How does an antibody hold on to a surface crowded with carboxylates? This site on Immunity protein 22 from Paenibacillus consists largely of acidic loops, with a few aromatic and aliphatic side chains among them. Stripping water from charged groups is costly, so a binder has to offer something in return. None of the binders here has been made or tested, and their structures and binding outcomes are all predictions.

The target sequence: MNCFEKNVVSVWYGHFASDDELFDYIEINYPEDENEDVFSGFLNDHEIDDFDEDFAEGVFLINGADDDIKDVSYVDSFLFPLLNDLGKIDGKYNSLFFIYDCNTSSLPEKNGDKMRFLATYPYFLNK

The starting antibody Fv: VH: QVQLQESGAEVMKPGASVKISCKATGYIFTHYTMEWVKQRPGHGLEWIGEIEPRDGDTYYNEKFKGKATFTADTSSNTAYMQLSSLTSEDSAVYYCARKRKTFRYWGQGTTLTVSS VL: DIELTQSPATLSVTPGDSVSLSCRASQSVDIRLHWYQQKSHESPRLLIKYASYLVSGIPSRFSGSGSGTDFTLSINSVETEDFGMYFCQQAKSKPFTFGGGTKLEIK

The predicted pose of the binder on its target:
Amino acid sequence: MNCFEKNVVSVWYGHFASDDELFDYIEINYPEDENEDVFSGFLNDHEIDDFDEDFAEGVFLINGADDDIKDVSYVDSFLFPLLNDLGKIDGKYNSLFFIYDCNTSSLPEKNGDKMRFLATYPYFLNK
Amino acid sequence: QVQLQESGAEVMKPGASVKISCKATGYIFTHYTMEWVKQRPGHGLEWIGEIEPRDGDTYYNEKFKGKATFTADTSSNTAYMQLSSLTSEDSAVYYCARKRKTFRYWGQGTTLTVSS
Amino acid sequence: DIELTQSPATLSVTPGDSVSLSCRASQSVDIRLHWYQQKSHESPRLLIKYASYLVSGIPSRFSGSGSGTDFTLSINSVETEDFGMYFCQQAKSKPFTFGGGTKLEIK
Repeated sequence: MNCFEKNVVSVWYGHFASDDELFDYIEINYPEDENEDVFSGFLNDHEIDDFDEDFAEGVFLINGADDDIKDVSYVDSFLFPLLNDLGKIDGKYNSLFFIYDCNTSSLPEKNGDKMRFLATYPYFLNK
Repeated sequence: QVQLQESGAEVMKPGASVKISCKATGYIFTHYTMEWVKQRPGHGLEWIGEIEPRDGDTYYNEKFKGKATFTADTSSNTAYMQLSSLTSEDSAVYYCARKRKTFRYWGQGTTLTVSS
Repeated sequence: DIELTQSPATLSVTPGDSVSLSCRASQSVDIRLHWYQQKSHESPRLLIKYASYLVSGIPSRFSGSGSGTDFTLSINSVETEDFGMYFCQQAKSKPFTFGGGTKLEIK
């Protein structure tokens, strides 16, 4: 599925045993056989063809969302609605994944998924 | 928006040292390595090495060991490369580049001229 | 160190032509080969990653192929903004190395 949409960021949340396990899940793997599709745990679980991994960012939370996301790209554009939505999560989470210029709100979620969709927000380049 | 801003051009004498900075904005500085690349006319692009800002871990191309020293300051989101014992062979444009898997974002380059 | 040999050194073309640039590695780099464009007075710009994956924002007239030791960057219908230097870079093993470049110039 092609999720491309300019000037939005899609945010996902989850729970991982470590920073390494989060990044192993979200990092795109490039097969040696060029005829095979790229893959990641995230792409496979949510049936996404691709995203720009250089315009996406995973965050393993150590000190809480306020501290750990302060340098996330364009976060000033959506910080308050993001923190409000995070406060409504029923359950534990320690990881966030931000995908820019991609709207993932219509993607399927299945039992046993390692990350769940939180919301899609507009972001602004410069005010 | 990811941006890498390098320090300005330098003119130095042989035997001196110089420190080039690379200030990162628009991303979490400790999540990516910072790469350093040298470009001279006729010699193309040469990888100098890299630093992991999270813990200061470095890796140097053997060709540049003893010449280049990397540091990073996570309070200012700035990476540094010091070049020592300058010679005319060190005259080049020096780039910083952010890497997770590829050199996707590059600084604008710092021109170093070493002459007497 | 893995040596990358690019050919030709210079390629002169008319806008609208289709071209192929070659990069050969001294030993297998699997698909861990990336292509960069560099215009005069600019930083390198990543075009193709992992031999064949087009980077977001790069025009679809660029494509890449190959694995192992032989790699090709193709430009279908060259445009005037495409002239400049093209470099391949291997990321299989440190030290990372770059090819010597191919200069694409307009005839």

H: and L: mark the binder's heavy and light chains, and residues without a prefix belong to the target. Numbering runs sequentially along each chain, without an antibody scheme. At the outset, CDR-H1 lies against Glu57 and Asp71 to Ser73, CDR-H3 pairs arginines with Glu27 and Asp52, and the light chain gathers around Tyr30. Each candidate is built on the best design so far and compared with it.

Given H:p.Arg100Gln, H:p.Arg104Asn, L:p.Tyr50His and L:p.Tyr53Ser, binding is expected to diminish. In the starting design, H:Arg100 forms a salt bridge with Glu27 and H:Arg104 with Asp52, while both tyrosines rest against Tyr30. The candidate cannot be placed reliably, so its new contacts are unknown. Giving up positive charge and aromatic surface together is a plausible cause.

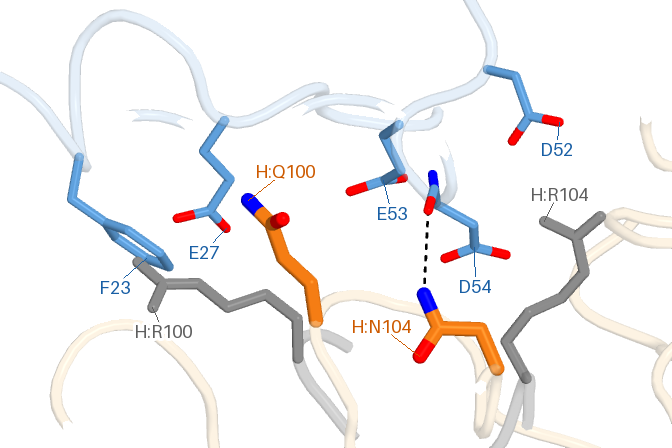
H:p.Arg104Asn and H:p.Arg100Gln, old side chains in gray and new in orange, with target Phe23, Glu27, Asp52 and Asp54 in blue. In every panel, a dashed line is a polar contact in that particular model; some don't hold up in repeat predictions, and the text doesn't count them.

For the binder carrying H:p.Tyr105Asn and L:p.Tyr50Ile, predicted association is disfavored relative to the starting design. H:Tyr105 hydrogen-bonds to the Asp54 backbone, and L:Tyr50 leans on Tyr30. Asparagine has less reach and isoleucine a different shape, but without a dependable model of the complex, neither can be singled out.

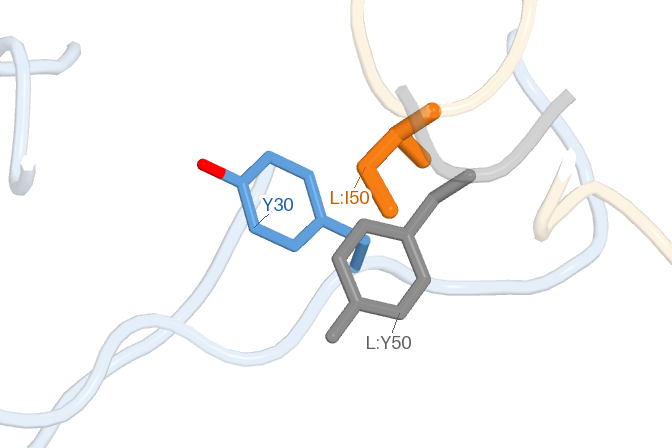
L:p.Tyr50Ile beside target Tyr30.

Applied to the starting binder, H:p.His31Asn and H:p.Tyr105Phe are predicted to be highly beneficial. H:Asn31 keeps the histidine's hydrogen bond to the Gly58 backbone, drops the one to Glu57, and meets Phe23. H:Phe105, lacking the hydroxyl, lies against Asp54 instead of bonding to its backbone.

Elsewhere, H:Arg98 loses its bond to that backbone, but L:Lys49 gains a salt bridge with Glu53, and new hydrogen bonds join L:Ser56 to Asp52 and the H:Gln1 backbone to Ser73. The benefit may come from this wider resettling. Both mutations are carried forward.

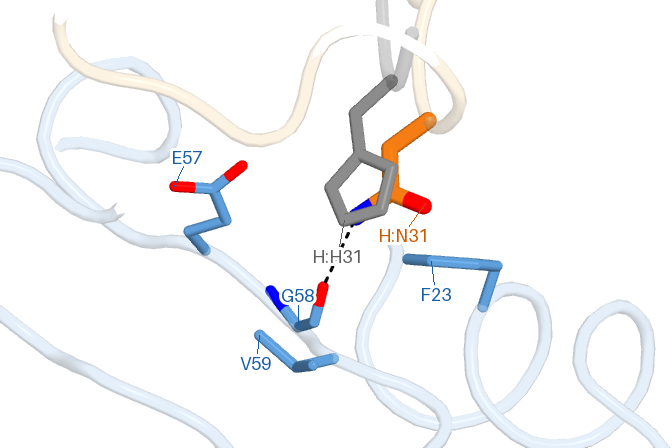
H:p.His31Asn with target Phe23, Glu57, Gly58 and Val59.

Under H:p.Arg98Pro, H:p.Phe105Tyr, L:p.Tyr50Asn and L:p.Ser52Thr, the interface is expected to become much weaker. Beforehand, H:Arg98 only grazes Asp54, H:Phe105 sits against it, and L:Tyr50 and L:Ser52 touch Tyr30 and Glu34 respectively. No trustworthy arrangement emerges afterward. Proline may distort the base of CDR-H3, and asparagine offers Tyr30 little nonpolar surface.

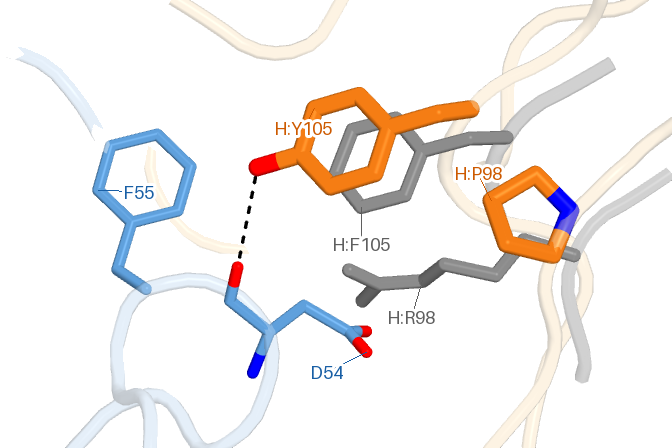
H:p.Phe105Tyr and H:p.Arg98Pro near target Asp54 and Phe55.

All told, the candidate with H:p.Ile28Phe, H:p.Arg100Ser, L:p.Ser52Lys and L:p.Tyr53Arg is predicted to bind far more weakly. It alters the side chains that cover Val72 (H:Ile28), Phe23 (H:Arg100), Glu34 (L:Ser52), and Tyr30 and Val38 (L:Tyr53). Its placement is unresolved, but extra net positive charge apparently cannot make up for disturbing so much packing.

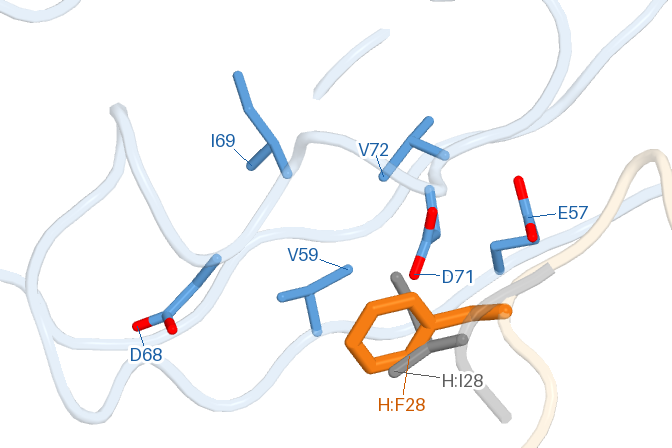
H:p.Ile28Phe with target Glu57, Val59, Asp71 and Val72.

Given H:p.Ile28Phe and L:p.Ile31Val, the expectation is greatly diminished binding. H:Phe28 keeps the isoleucine's contacts with Glu57, Asp71 and Val72 and also reaches Val59, Asp68 and Ile69. However, the bond between the H:Gly26 and Ser73 backbones disappears, H:Asn77 releases Asp71, and H:Gln1 shifts its bond from Ser73 to Tyr74. The shorter L:Val31 retains Glu32 but loses Tyr30. The larger ring may displace its neighbors, so touching more of the target need not help.

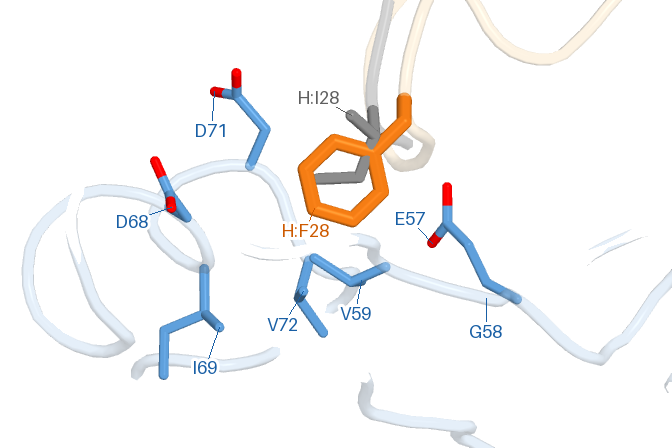
H:p.Ile28Phe among target Glu57, Val59, Asp68, Ile69, Asp71 and Val72.

For the binder carrying H:p.Gly26Lys and H:p.Phe105Glu, modelled association is strongly disfavored relative to the best design so far. H:Gly26 ordinarily bonds to Ser73 through its backbone, and H:Phe105 covers Asp54. The new geometry is uncertain, though a glutamate beside Asp54 would probably be repelled.

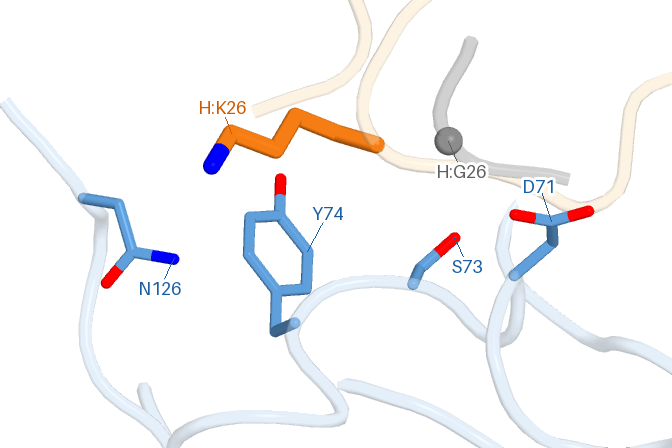
H:p.Gly26Lys near target Asp71, Ser73 and Tyr74.

Applied together, H:p.Gly26Lys, H:p.Tyr32Arg, H:p.Lys101Tyr and L:p.Asp30Ile are predicted to be severely detrimental. Removing L:Asp30 should relieve its closeness to the like-charged Glu32. Yet the other mutations affect H:Gly26 at Ser73, the faint touch of H:Tyr32 on Ala56 and Glu57, and the bond from H:Lys101 to the target's Ile28 backbone. With no credible complex to inspect, these effects cannot be separated.

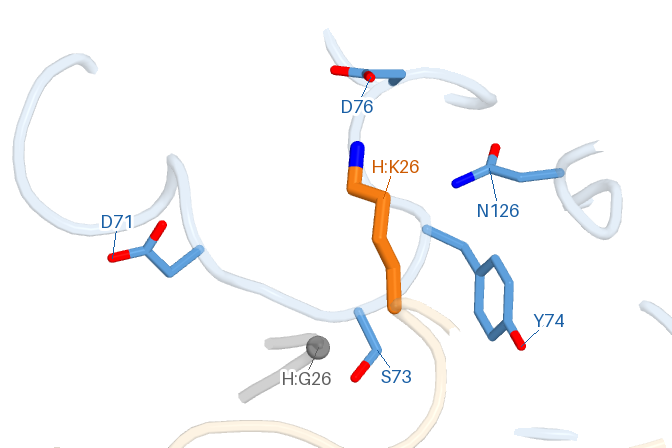
H:p.Gly26Lys with target Asp71, Ser73, Tyr74 and Asp76.

Under H:p.Tyr27Leu and H:p.Lys101Gly, the computed interface becomes weaker. H:Leu27 preserves the main-chain hydrogen bond with Asp71, which needs no side-chain atoms. H:Gly101 loses the lysine's bond to the target's Ile28 backbone and makes no lasting contact. That loss is the visible explanation, although the tyrosine could also help shape CDR-H1.

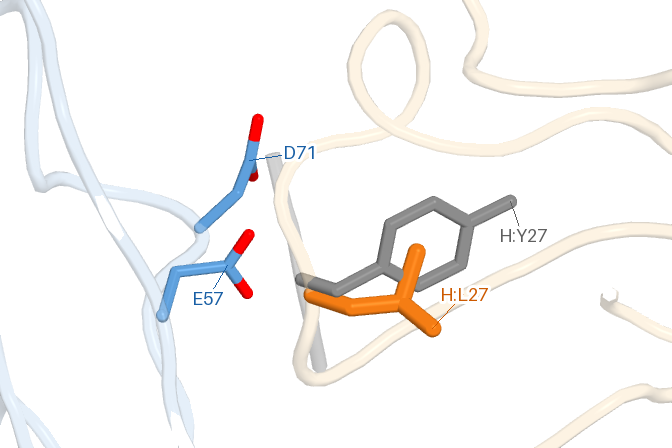
H:p.Tyr27Leu with target Glu57 and Asp71.

All told, the candidate bearing H:p.Ile28Lys, H:p.Arg100Trp, L:p.Ile31Val and L:p.Tyr53Met is expected to bind much more weakly. The original residues all meet nonpolar groups: H:Ile28 at Val72, H:Arg100 at Phe23, and L:Ile31 and L:Tyr53 at Tyr30. Where the replacements sit is unclear, but changing size or polarity at all these patches likely spoils the fit.

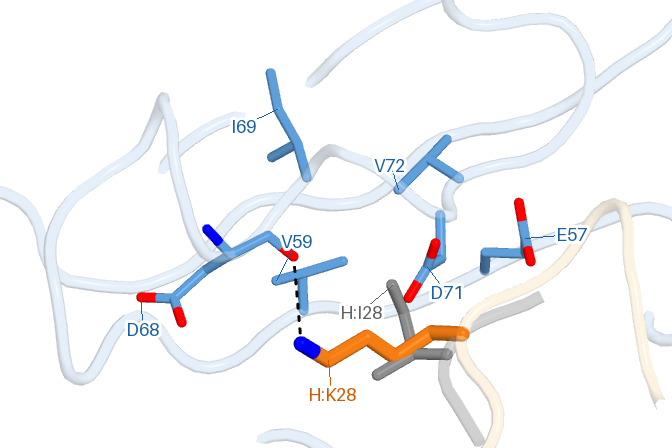
H:p.Ile28Lys with target Glu57, Asp68, Asp71 and Val72.

Given H:p.Gly26Lys and L:p.Ile31Phe, predicted binding is diminished. L:Phe31 keeps Tyr30 and Glu32 and adds Pro31. H:Lys26 touches Ser73 and retains a hydrogen bond to it, but the pairing between their backbones is lost, as is the bond from H:Gln1 to Ser73. Glycine may allow a backbone shape that lysine adopts less easily, though the light-chain mutation could contribute.

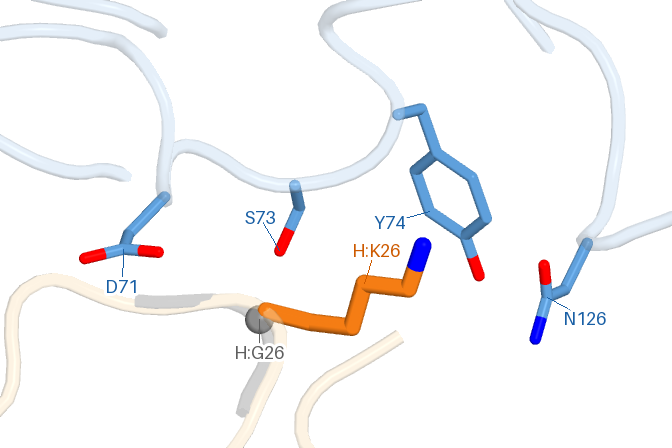
H:p.Gly26Lys alongside target Asp71, Ser73, Tyr74 and Asn126.

For the binder carrying H:p.Lys101Arg, H:p.Phe103Gly, H:p.Phe105Tyr and L:p.Ser52Lys, association is predicted to be heavily disfavored. The contacts do not explain this. H:Arg101 keeps the bond to the target's Ile28 and adds a salt bridge with Glu27, H:Tyr105 trades packing on Asp54 for a bond to its backbone, and L:Lys52 adds a bond to the Glu34 backbone. Neither H:Phe103 nor its replacement consistently touches the target, but the ring may support CDR-H3 from within.

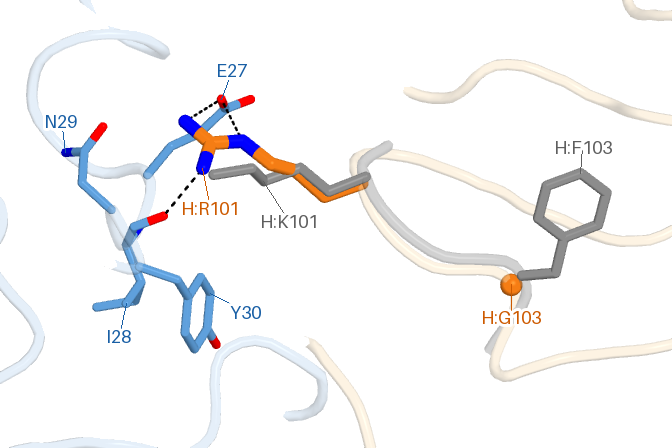
H:p.Lys101Arg and H:p.Phe103Gly with target Glu27, Ile28, Asn29 and Tyr30.

Applied to the best design so far, H:p.Lys101Gln and L:p.Ser52Tyr are predicted to benefit binding. H:Gln101 maintains the bond to the target's Ile28 backbone and settles against Glu27, suggesting that a neutral donor suffices. Where L:Ser52 simply touches Glu34, L:Tyr52 also bonds to the backbones of Pro31, Glu32 and Glu34. These gains appear to outweigh losing the salt bridge between L:Lys49 and Glu53, and both mutations are kept.

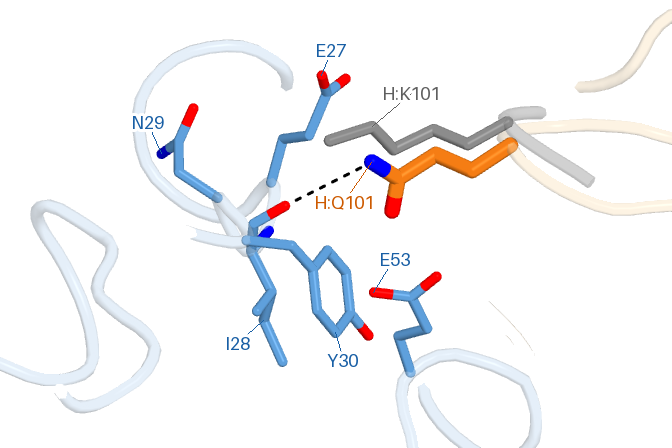
H:p.Lys101Gln with target Glu27, Ile28, Tyr30 and Glu53.

Under H:p.Thr30Arg, H:p.Arg54Lys, L:p.Tyr50Met and L:p.Tyr52Lys, the interface is expected to become stronger. H:Arg30 brushes Phe60, Ile62 and Asp68, where threonine has no stable contact. H:Lys54 preserves the salt bridge with Asp19, and L:Met50 takes over the packing against Tyr30. L:Lys52 keeps only the bond to the Glu34 backbone. The contacts show no obvious gain, so added positive charge near an acidic surface may be responsible. All four mutations are carried forward.

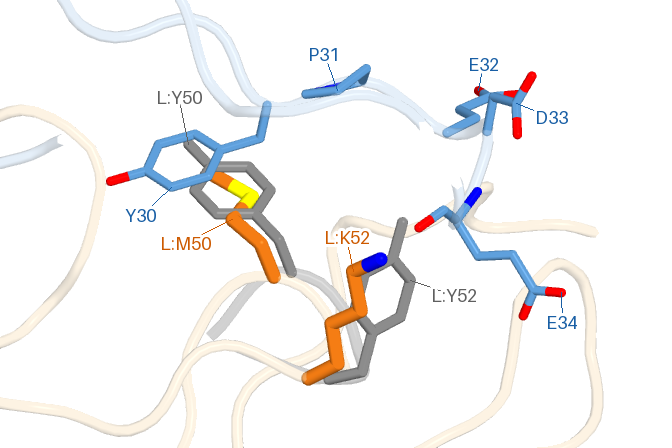
L:p.Tyr52Lys and L:p.Tyr50Met beside target residues Tyr30 through Glu34.

All told, the candidate with H:p.Tyr27Arg, H:p.Arg104Leu, L:p.Ile31Thr and L:p.Met50Leu is computed to bind far more weakly. H:Tyr27 pairs backbones with Asp71, H:Arg104 bridges to Asp52 and Asp54, and L:Ile31 and L:Met50 flank Tyr30. The candidate has no well-defined position on the target, but leucine cannot replace those salt bridges, which probably accounts for part of the loss.

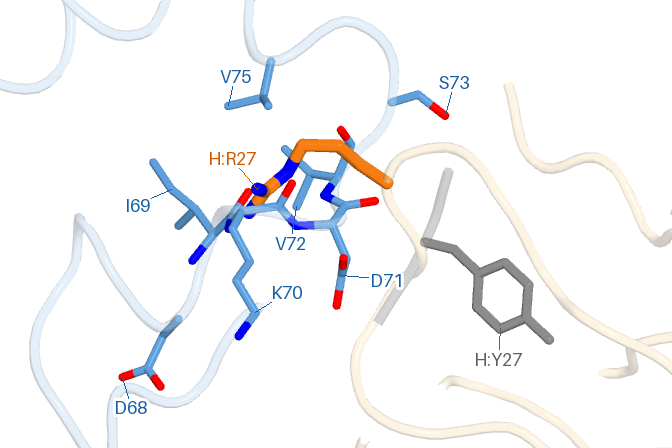
H:p.Tyr27Arg, laid onto the earlier design's pose, with target Asp68, Asp71, Val72 and Ser73.

The best design overall carries H:p.Thr30Arg, H:p.His31Asn, H:p.Arg54Lys, H:p.Lys101Gln, H:p.Tyr105Phe, L:p.Tyr50Met and L:p.Ser52Lys. It is predicted to bind far better than the starting design, and its interface is modelled with confidence.

Its sequence: VH: QVQLQESGAEVMKPGASVKISCKATGYIFRNYTMEWVKQRPGHGLEWIGEIEPKDGDTYYNEKFKGKATFTADTSSNTAYMQLSSLTSEDSAVYYCARKRQTFRFWGQGTTLTVSS VL: DIELTQSPATLSVTPGDSVSLSCRASQSVDIRLHWYQQKSHESPRLLIKMAKYLVSGIPSRFSGSGSGTDFTLSINSVETEDFGMYFCQQAKSKPFTFGGGTKLEIK

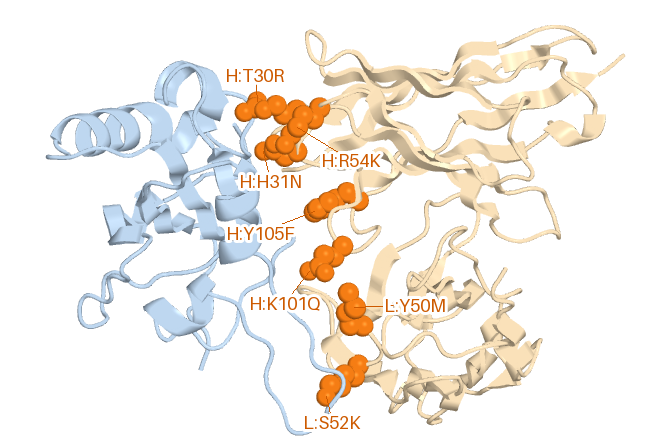
The final complex, target in pale blue and binder in pale orange, with side chains that differ from the start as orange spheres.

The predictions favor positive charge placed against particular acids: H:Arg104 at Asp52 and Asp54, H:Arg98 at Asp54, and H:Lys54 or arginine at Asp19. They also favor nonpolar cover for Tyr30 from L:Ile31, L:Tyr53 and L:Met50 or tyrosine, with a hydrogen bond from L:Lys49. H:Ile28 fits against Val72, H:Phe105 against Asp54 and Phe55, and H:Asn31 and H:Arg100 against Phe23.

The target's exposed backbone supplies further anchors. H:Gly26 and H:Tyr27 pair with it at Ser73 and Asp71, while side-chain donors, H:Gln101 and L:Lys52 or tyrosine, reach it at Ile28 and Glu34.

Because the mutations come in groups, each positional preference remains an inference. Within that limit, the predictions argue against replacing H:Gly26, adding bulk or charge at H:Ile28, shrinking L:Ile31, neutralizing H:Arg104, setting an acid beside Asp54, or putting proline at H:Arg98 or glycine at H:Gln101 or H:Phe103. They favor extra positive charge only where the packing and backbone pairing stay intact.